# Designing an antibody Fv against a bacterial CENP-V/GFA domain-containing protein

Target sequence: MGLTGGCQCGAIRYEVEGDPLTHALCHCIDCRRSAGAPMVAWTMFPTEAIRITGAPTTYASSTHGRRMFCSTCGTGLFYTNDQNLPGITDIQSATFDDPDAVPAQAHVQTADRIGWMENAHELPSFERYPPQD

Starting heavy (HC) and light (LC) chains, each numbered sequentially: VH: EVQLVESGGGLVQPGGSLRLSCAASGFDFGSHSIHWVRQAPGKGLEWVASIRNDGSDPSYADSVKGRFTISADTSKNTAYLQMNSLRAEDTAVYYCARGLVELFLHPFLLDYWGQGTLVTVSS VL: DIQMTQSPSSLSASVGDRVTITCRASQSIDRYLAWYQQKPGKAPKLLIYSAKYRFSGVPSRFSGSRSGTDFTLTISSLQPEDFATYYCQQVGSDPGTFGQGTKVEIK

The two are predicted to dock like this:
């Protein structure tokens, strides 16, 4: 059985076979605004390697870009661009049931990176919330 | 539809120069790369050069370094191969082909090719 | 440079035959291998990428596989339009080197 995942509410599920072609952390403005997040992790697969249950809603983000999400819970799931990535579907890897199964390989589009994200790994970190006492 | 059309081939004497063009249409040119691949008559394929279509990251095969210059003009959706100091062994059909920059672990993967343009270098 | 050794250099086959073409890399190239088809007087066309995935529009009779540094293109039931020259290419490292080609001829 390959990698599995889905949206927060469970209305959309997917299963994918094989390893991703790439796994990247994208900092571009469109990805940040689309997800409401400082970056988005994408895994690329041949579209034919992915089986989807449920019906994601599609937003045409550009002439050829298509962003697919769950209209019930808002979870972003997939991206396609038939010009830039023919026959390939991006899956937001944070939506895998086991997101540690495939490590990220690179940051991309850091020209658009939020400045404070450059040193995010140096911020104080707490396993839960900071202690009060 | 993705189209790549080469032009500028012809007959040239050794030591001469020639400029090939690769005119692209049907895709976002600036988000891709262009590669040149040549094929001598009756022979196999040889990668020659590539560039990202924003003009960055030019690369060349050892056999052409110092003699060929690749460039791209995003405003014209066209890549160029300037070939100087031509030799008889440069005689080949020259293809341009599209690379997928976003698929960065496969930088030499060539999904669409032009029809080729013939360059003949002889006296 | 990474050398790609194709075998055989040519083969003859009949329509309906199963055809196997092998490409060996001189060092590890992981899965970063493509297969191309070229008919006489025409440009190459991408068939297989990442060792095993068919490019858009490629018939299901074409498949690719990998064992270490050995890569295989298989045509499960040869059709008249499949008589062509086939090239492998390692696509992960500069320069992207091609194999010498395998000509598949009708017999």

All structures and effects described here come from computation, with no experimental measurement.

## 1. HC H32→Y and HC F104→H

HC H32 hydrogen-bonds to the backbone of target Q83 and rests against N84, while HC F104 covers target T22, A24, A106 and V108. Computed binding drops sharply, and no reliable pose emerges. A smaller, polar ring may suit that largely nonpolar patch poorly, though either mutation could be responsible.

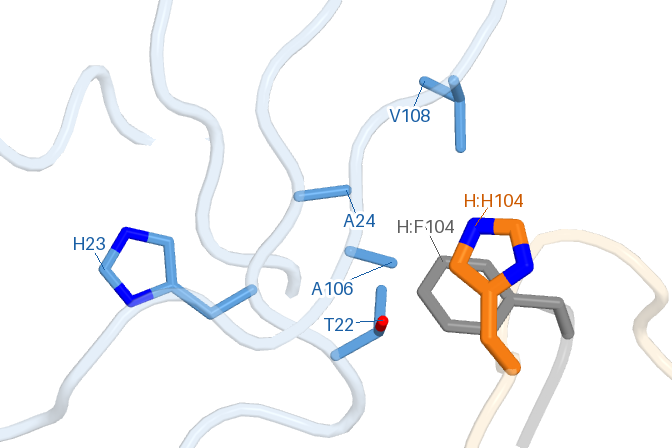
HC F104→H near target T22, A24, A106 and V108, with the old side chain gray, the new one orange and the target blue. The close-ups each come from a single predicted structure, whose polar contacts are dashed; the description keeps to bonds found in a majority of the models.

## 2. HC F27→Y and LC Y49→D

HC F27 grazes target Q83, and framework residue LC Y49 lies against target L21. This design ranks far lower and cannot be placed with confidence. Putting a charge beside an exposed leucine is a plausible cause.

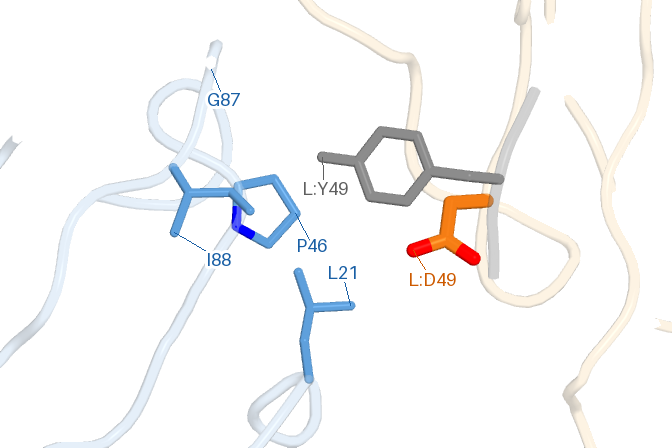
LC Y49→D with target L21, P46, G87 and I88.

## 3. HC L103→V and LC Y49→T

Both original residues contact target L21, and HC L103 also reaches I88. The pair is expected to hurt badly, leaving the pose uncertain. Shorter, beta-branched side chains probably leave this hydrophobic surface uncovered.

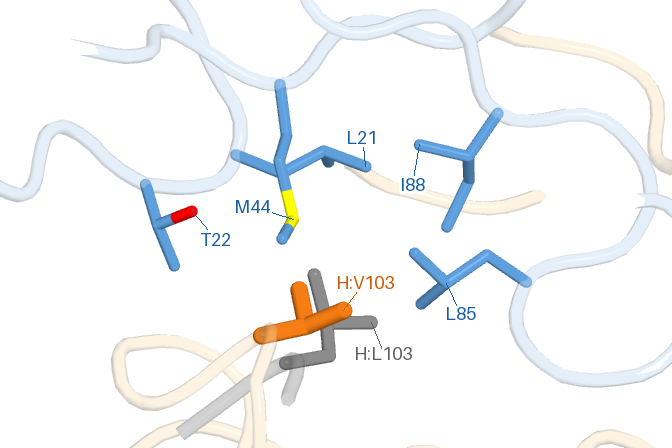
HC L103→V with target L21, M44, L85 and I88.

## 4. HC L105→Q and LC Y53→R

HC L105 sits on target T22, and LC Y53 spans target L21 and P46. Predicted affinity is lower. The glutamine hydrogen-bonds to target Q105, which HC F104 now also touches, while the arginine keeps only P46. The new bond apparently cannot repay the lost packing.

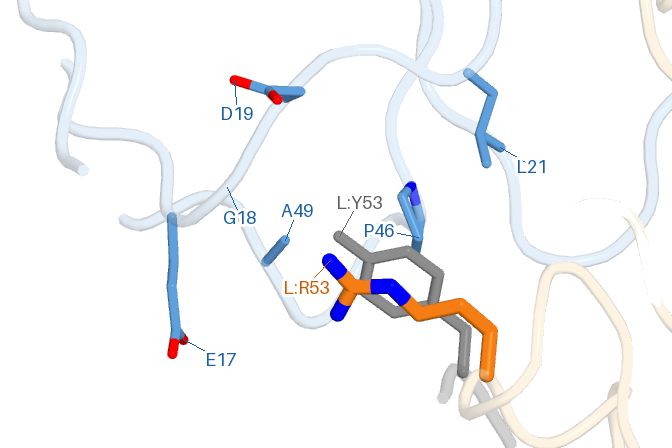
LC Y53→R with target D19, L21 and P46.

## 5. HC S31→I, HC E102→G and LC D94→N

HC S31 brushes target N84, HC E102 hydrogen-bonds to N84 and leans on L85, and LC D94 has no lasting contact. Computed binding goes down. The glycine merely skims target T22 and M44, and the other two positions gain nothing. HC F104 adds target Q105 and HC Y112 adds P86, so the contacts give no clear explanation.

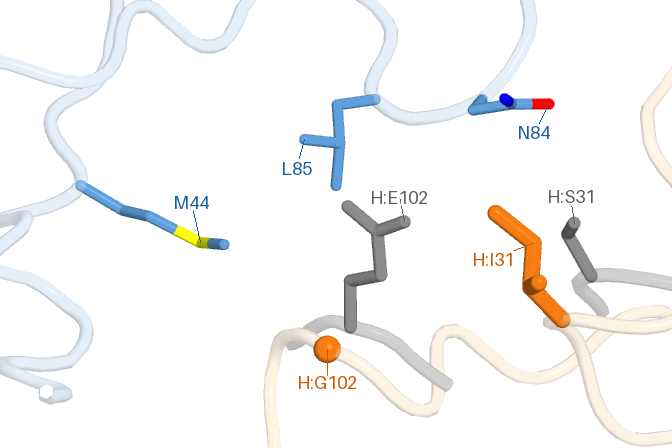
HC E102→G and HC S31→I with target M44, N84 and L85.

## 6. HC E102→G and HC H106→Y

HC E102 again gives up target N84 and L85, this time alongside HC H106, which contacts target L21. The design ranks higher and becomes the current lead, carrying both mutations forward.

The tyrosine stays on L21, perhaps covering it better than histidine. HC L103 gains target M44, HC F104 gains Q105, and HC D28 makes its backbone hydrogen bond with N84. Since the glycine also appears in design 5, its effect seems to depend on the accompanying mutations.

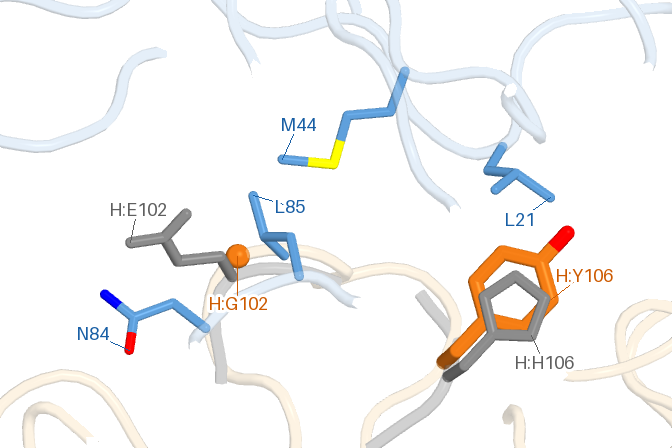
HC E102→G and HC H106→Y with target L21, M44, N84 and L85.

## 7. HC R98→T and LC Y53→G

HC R98 hydrogen-bonds to the backbone of target Q83, and LC Y53 covers target L21 and P46. Predicted affinity is far lower than the current lead's, with no dependable pose. Threonine is likely too short for the bond, and glycine has no side chain to pack.

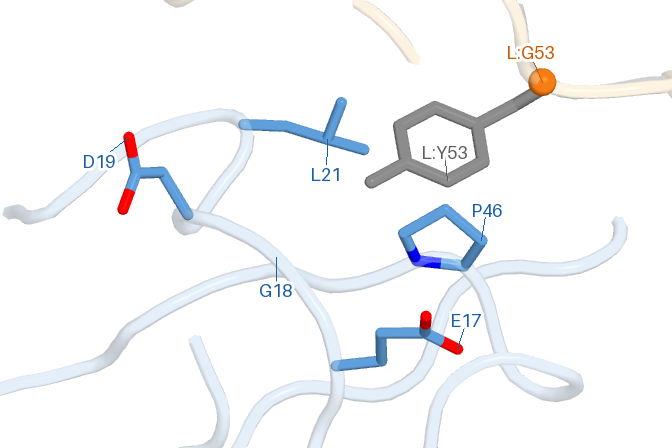
LC Y53→G, overlaid on the current lead's pose, with target D19, L21 and P46.

## 8. HC R98→T and HC F104→L

The same arginine, bonded to target Q83, is replaced along with HC F104, which covers target T22, A24, Q105, A106 and V108. Computed binding falls steeply, and the pose is again unresolved. Leucine may lack the ring's breadth, but HC R98→T could explain both this result and the previous one.

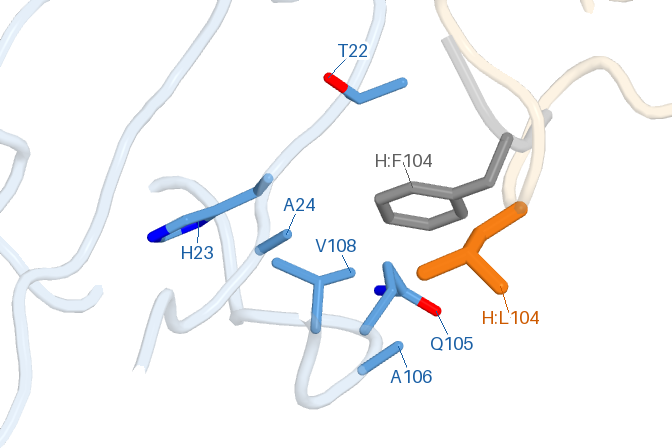
HC F104→L with target T22, A24, Q105, A106 and V108.

## 9. HC F27→Y, HC D111→Y and LC S50→D

All three have only glancing contacts: HC F27 with target Q83 and N84, HC D111 with P86, and LC S50 with L21. The design ranks far lower.

HC Y111 packs against target P86 and LC D50 against L21, but HC Y27 makes no stable contact. The pose shifts, detaching HC H32 from target N84 and breaking HC R98's bond to Q83. Those losses, and another charge beside L21, probably outweigh the added packing.

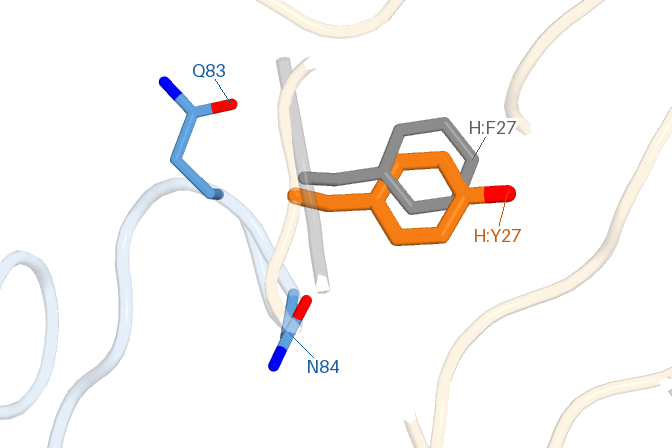
HC F27→Y with target Q83 and N84.

## 10. HC Y106→F, LC Y53→L and LC R54→N

Both tyrosines contact target L21, LC Y53 also meets P46, and LC R54 just reaches target E48. Together the mutations are expected to hurt. HC F106 retains L21 and LC N54 still grazes E48, but LC L53 holds only P46. As in design 4, losing the tyrosine's contact with L21 may be the cost.

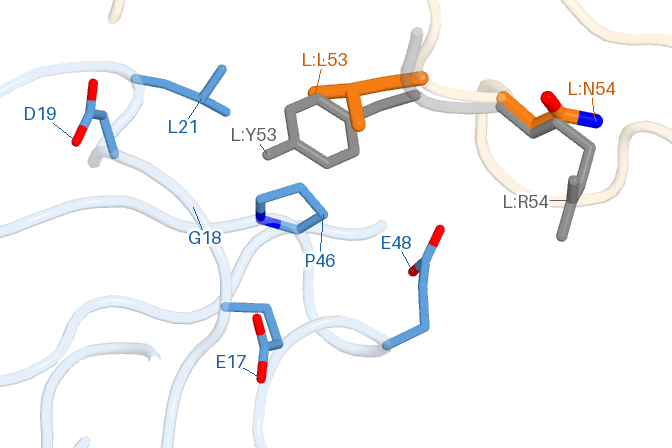
LC Y53→L and LC R54→N with target L21, P46 and E48.

## 11. HC D28→T, LC S50→T and LC F55→H

HC D28 bonds through its backbone to target N84, LC S50 skims target L21, and LC F55 rests on target P86. Predicted affinity is much lower.

HC T28 still bonds to N84, LC T50 packs against L21, and HC Y106 gains a hydrogen bond to L21's backbone. However, LC H55 leaves P86 and HC L105 leaves target T22. Hydrophobic packing seems to matter more than the extra bond.

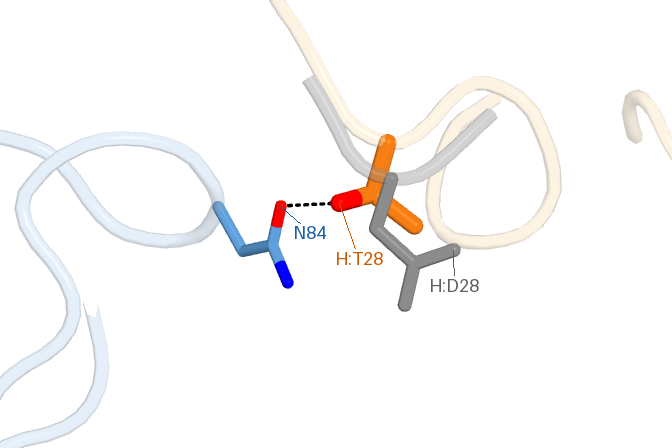
HC D28→T with target N84.

## 12. HC G30→F and LC S56→I

Neither original residue touches the target consistently. Computed binding goes up, so both mutations enter the current lead. HC F30 remains out of contact, while LC I56 brushes target P86 and G87. Extra nonpolar surface near the proline may help, but such light contacts explain little.

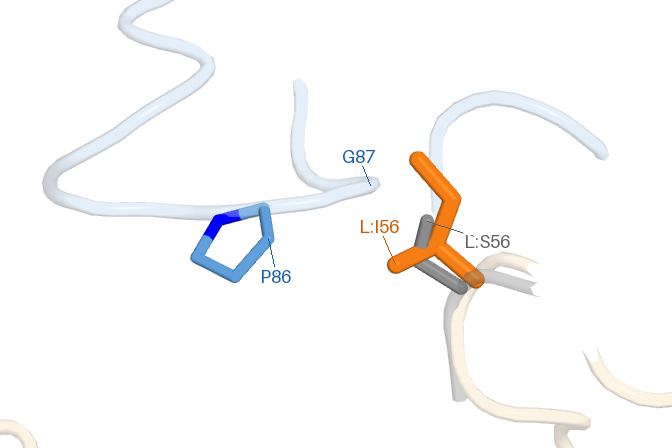
LC S56→I with target P86 and G87.

## 13. HC H32→Y and LC R31→N

In the current lead, HC H32 packs against target N84 and bonds to its backbone, while LC R31 bonds to the backbone of target P20. This design ranks far lower.

The tyrosine keeps those contacts and adds a bond to N84, HC G26 bonds to target Q83, and HC L103 gains T22. Yet LC N31 loses touch, and the bonds from HC D28 to N84 and HC R98 to Q83 disappear. The larger ring may displace its neighbors, while asparagine probably lacks arginine's reach.

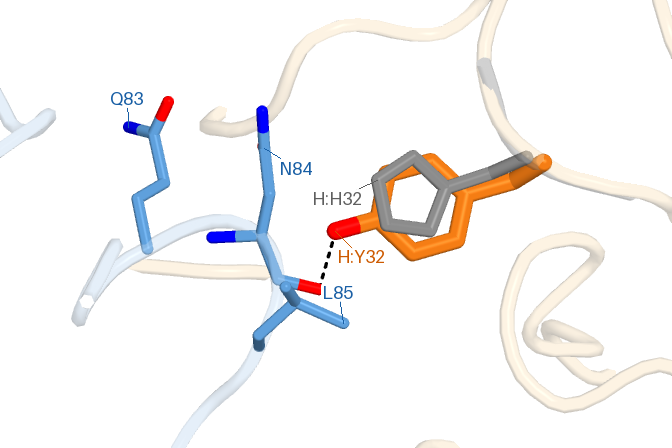
HC H32→Y with target Q83, N84 and L85.

## 14. HC F27→I, HC G102→Q and HC Y106→M

HC F27 grazes target Q83 and N84, HC G102 skims target T22 and M44, and HC Y106 contacts target L21. Predicted affinity is higher, and all three are kept.

HC Q102 packs against target L85, possibly restoring the original glutamate's packing without its charge. LC I56 settles onto target P86, and the backbone of HC E1 bonds to Q83. Meanwhile HC I27 loses contact, HC M106 only brushes L21, and HC D28 loses its bond to N84. No single mutation can be credited.

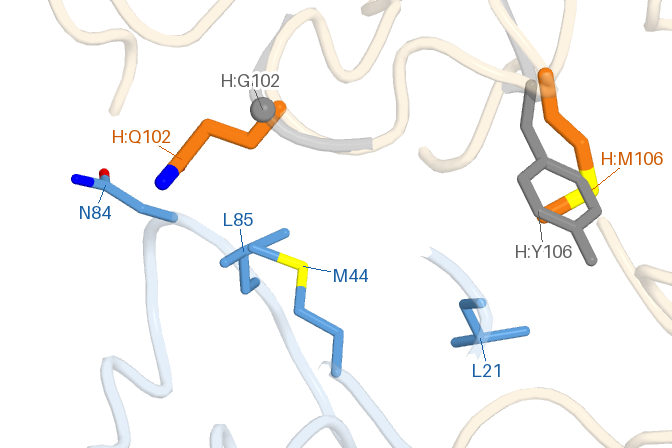
HC G102→Q and HC Y106→M with target L21, M44, N84 and L85.

## The final design

Design 14 is the best overall, ranking far higher than the start with a confidently predicted interface. It carries HC F27→I, G30→F, E102→Q and H106→M, plus LC S56→I.

Final sequences: VH: EVQLVESGGGLVQPGGSLRLSCAASGIDFFSHSIHWVRQAPGKGLEWVASIRNDGSDPSYADSVKGRFTISADTSKNTAYLQMNSLRAEDTAVYYCARGLVQLFLMPFLLDYWGQGTLVTVSS VL: DIQMTQSPSSLSASVGDRVTITCRASQSIDRYLAWYQQKPGKAPKLLIYSAKYRFIGVPSRFSGSRSGTDFTLTISSLQPEDFATYYCQQVGSDPGTFGQGTKVEIK

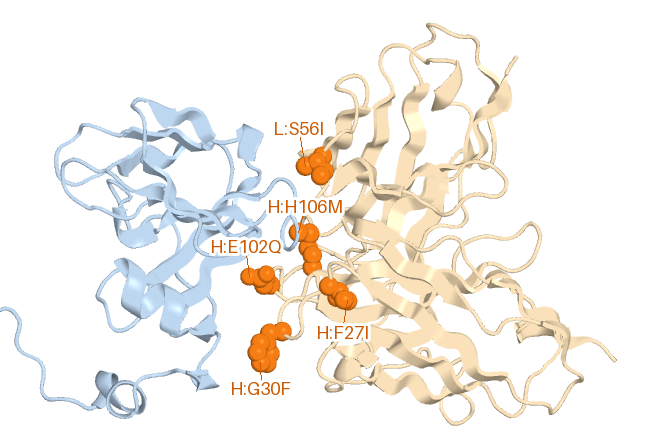
The final complex, with the target pale blue, the binder pale orange and side chains that differ from the start as orange spheres.

## What this target wants from a binder

The predictions favor broad hydrophobic coverage. Target L21 is enclosed by HC L103 and the aromatic rings of LC Y49 and Y53. HC F104 covers target T22, A24, Q105 and A106, with HC L105 also on T22. Target P86 takes nonpolar LC F55 and I56, and L85 takes neutral HC Q102.

Polar partners complete the modelled interface: HC H32 at target N84, and long arginines at HC R98, LC R31 and LC R54, reaching the Q83 backbone, the P20 backbone and the E48 charge, respectively.

Although mutations were only tested in combination, the predictions argue against shrinking the core hydrophobic residues, placing charges beside target L21, enlarging HC H32, shortening the arginines, or trading packing for a hydrogen bond. HC positions 102 and 106 appear more accommodating.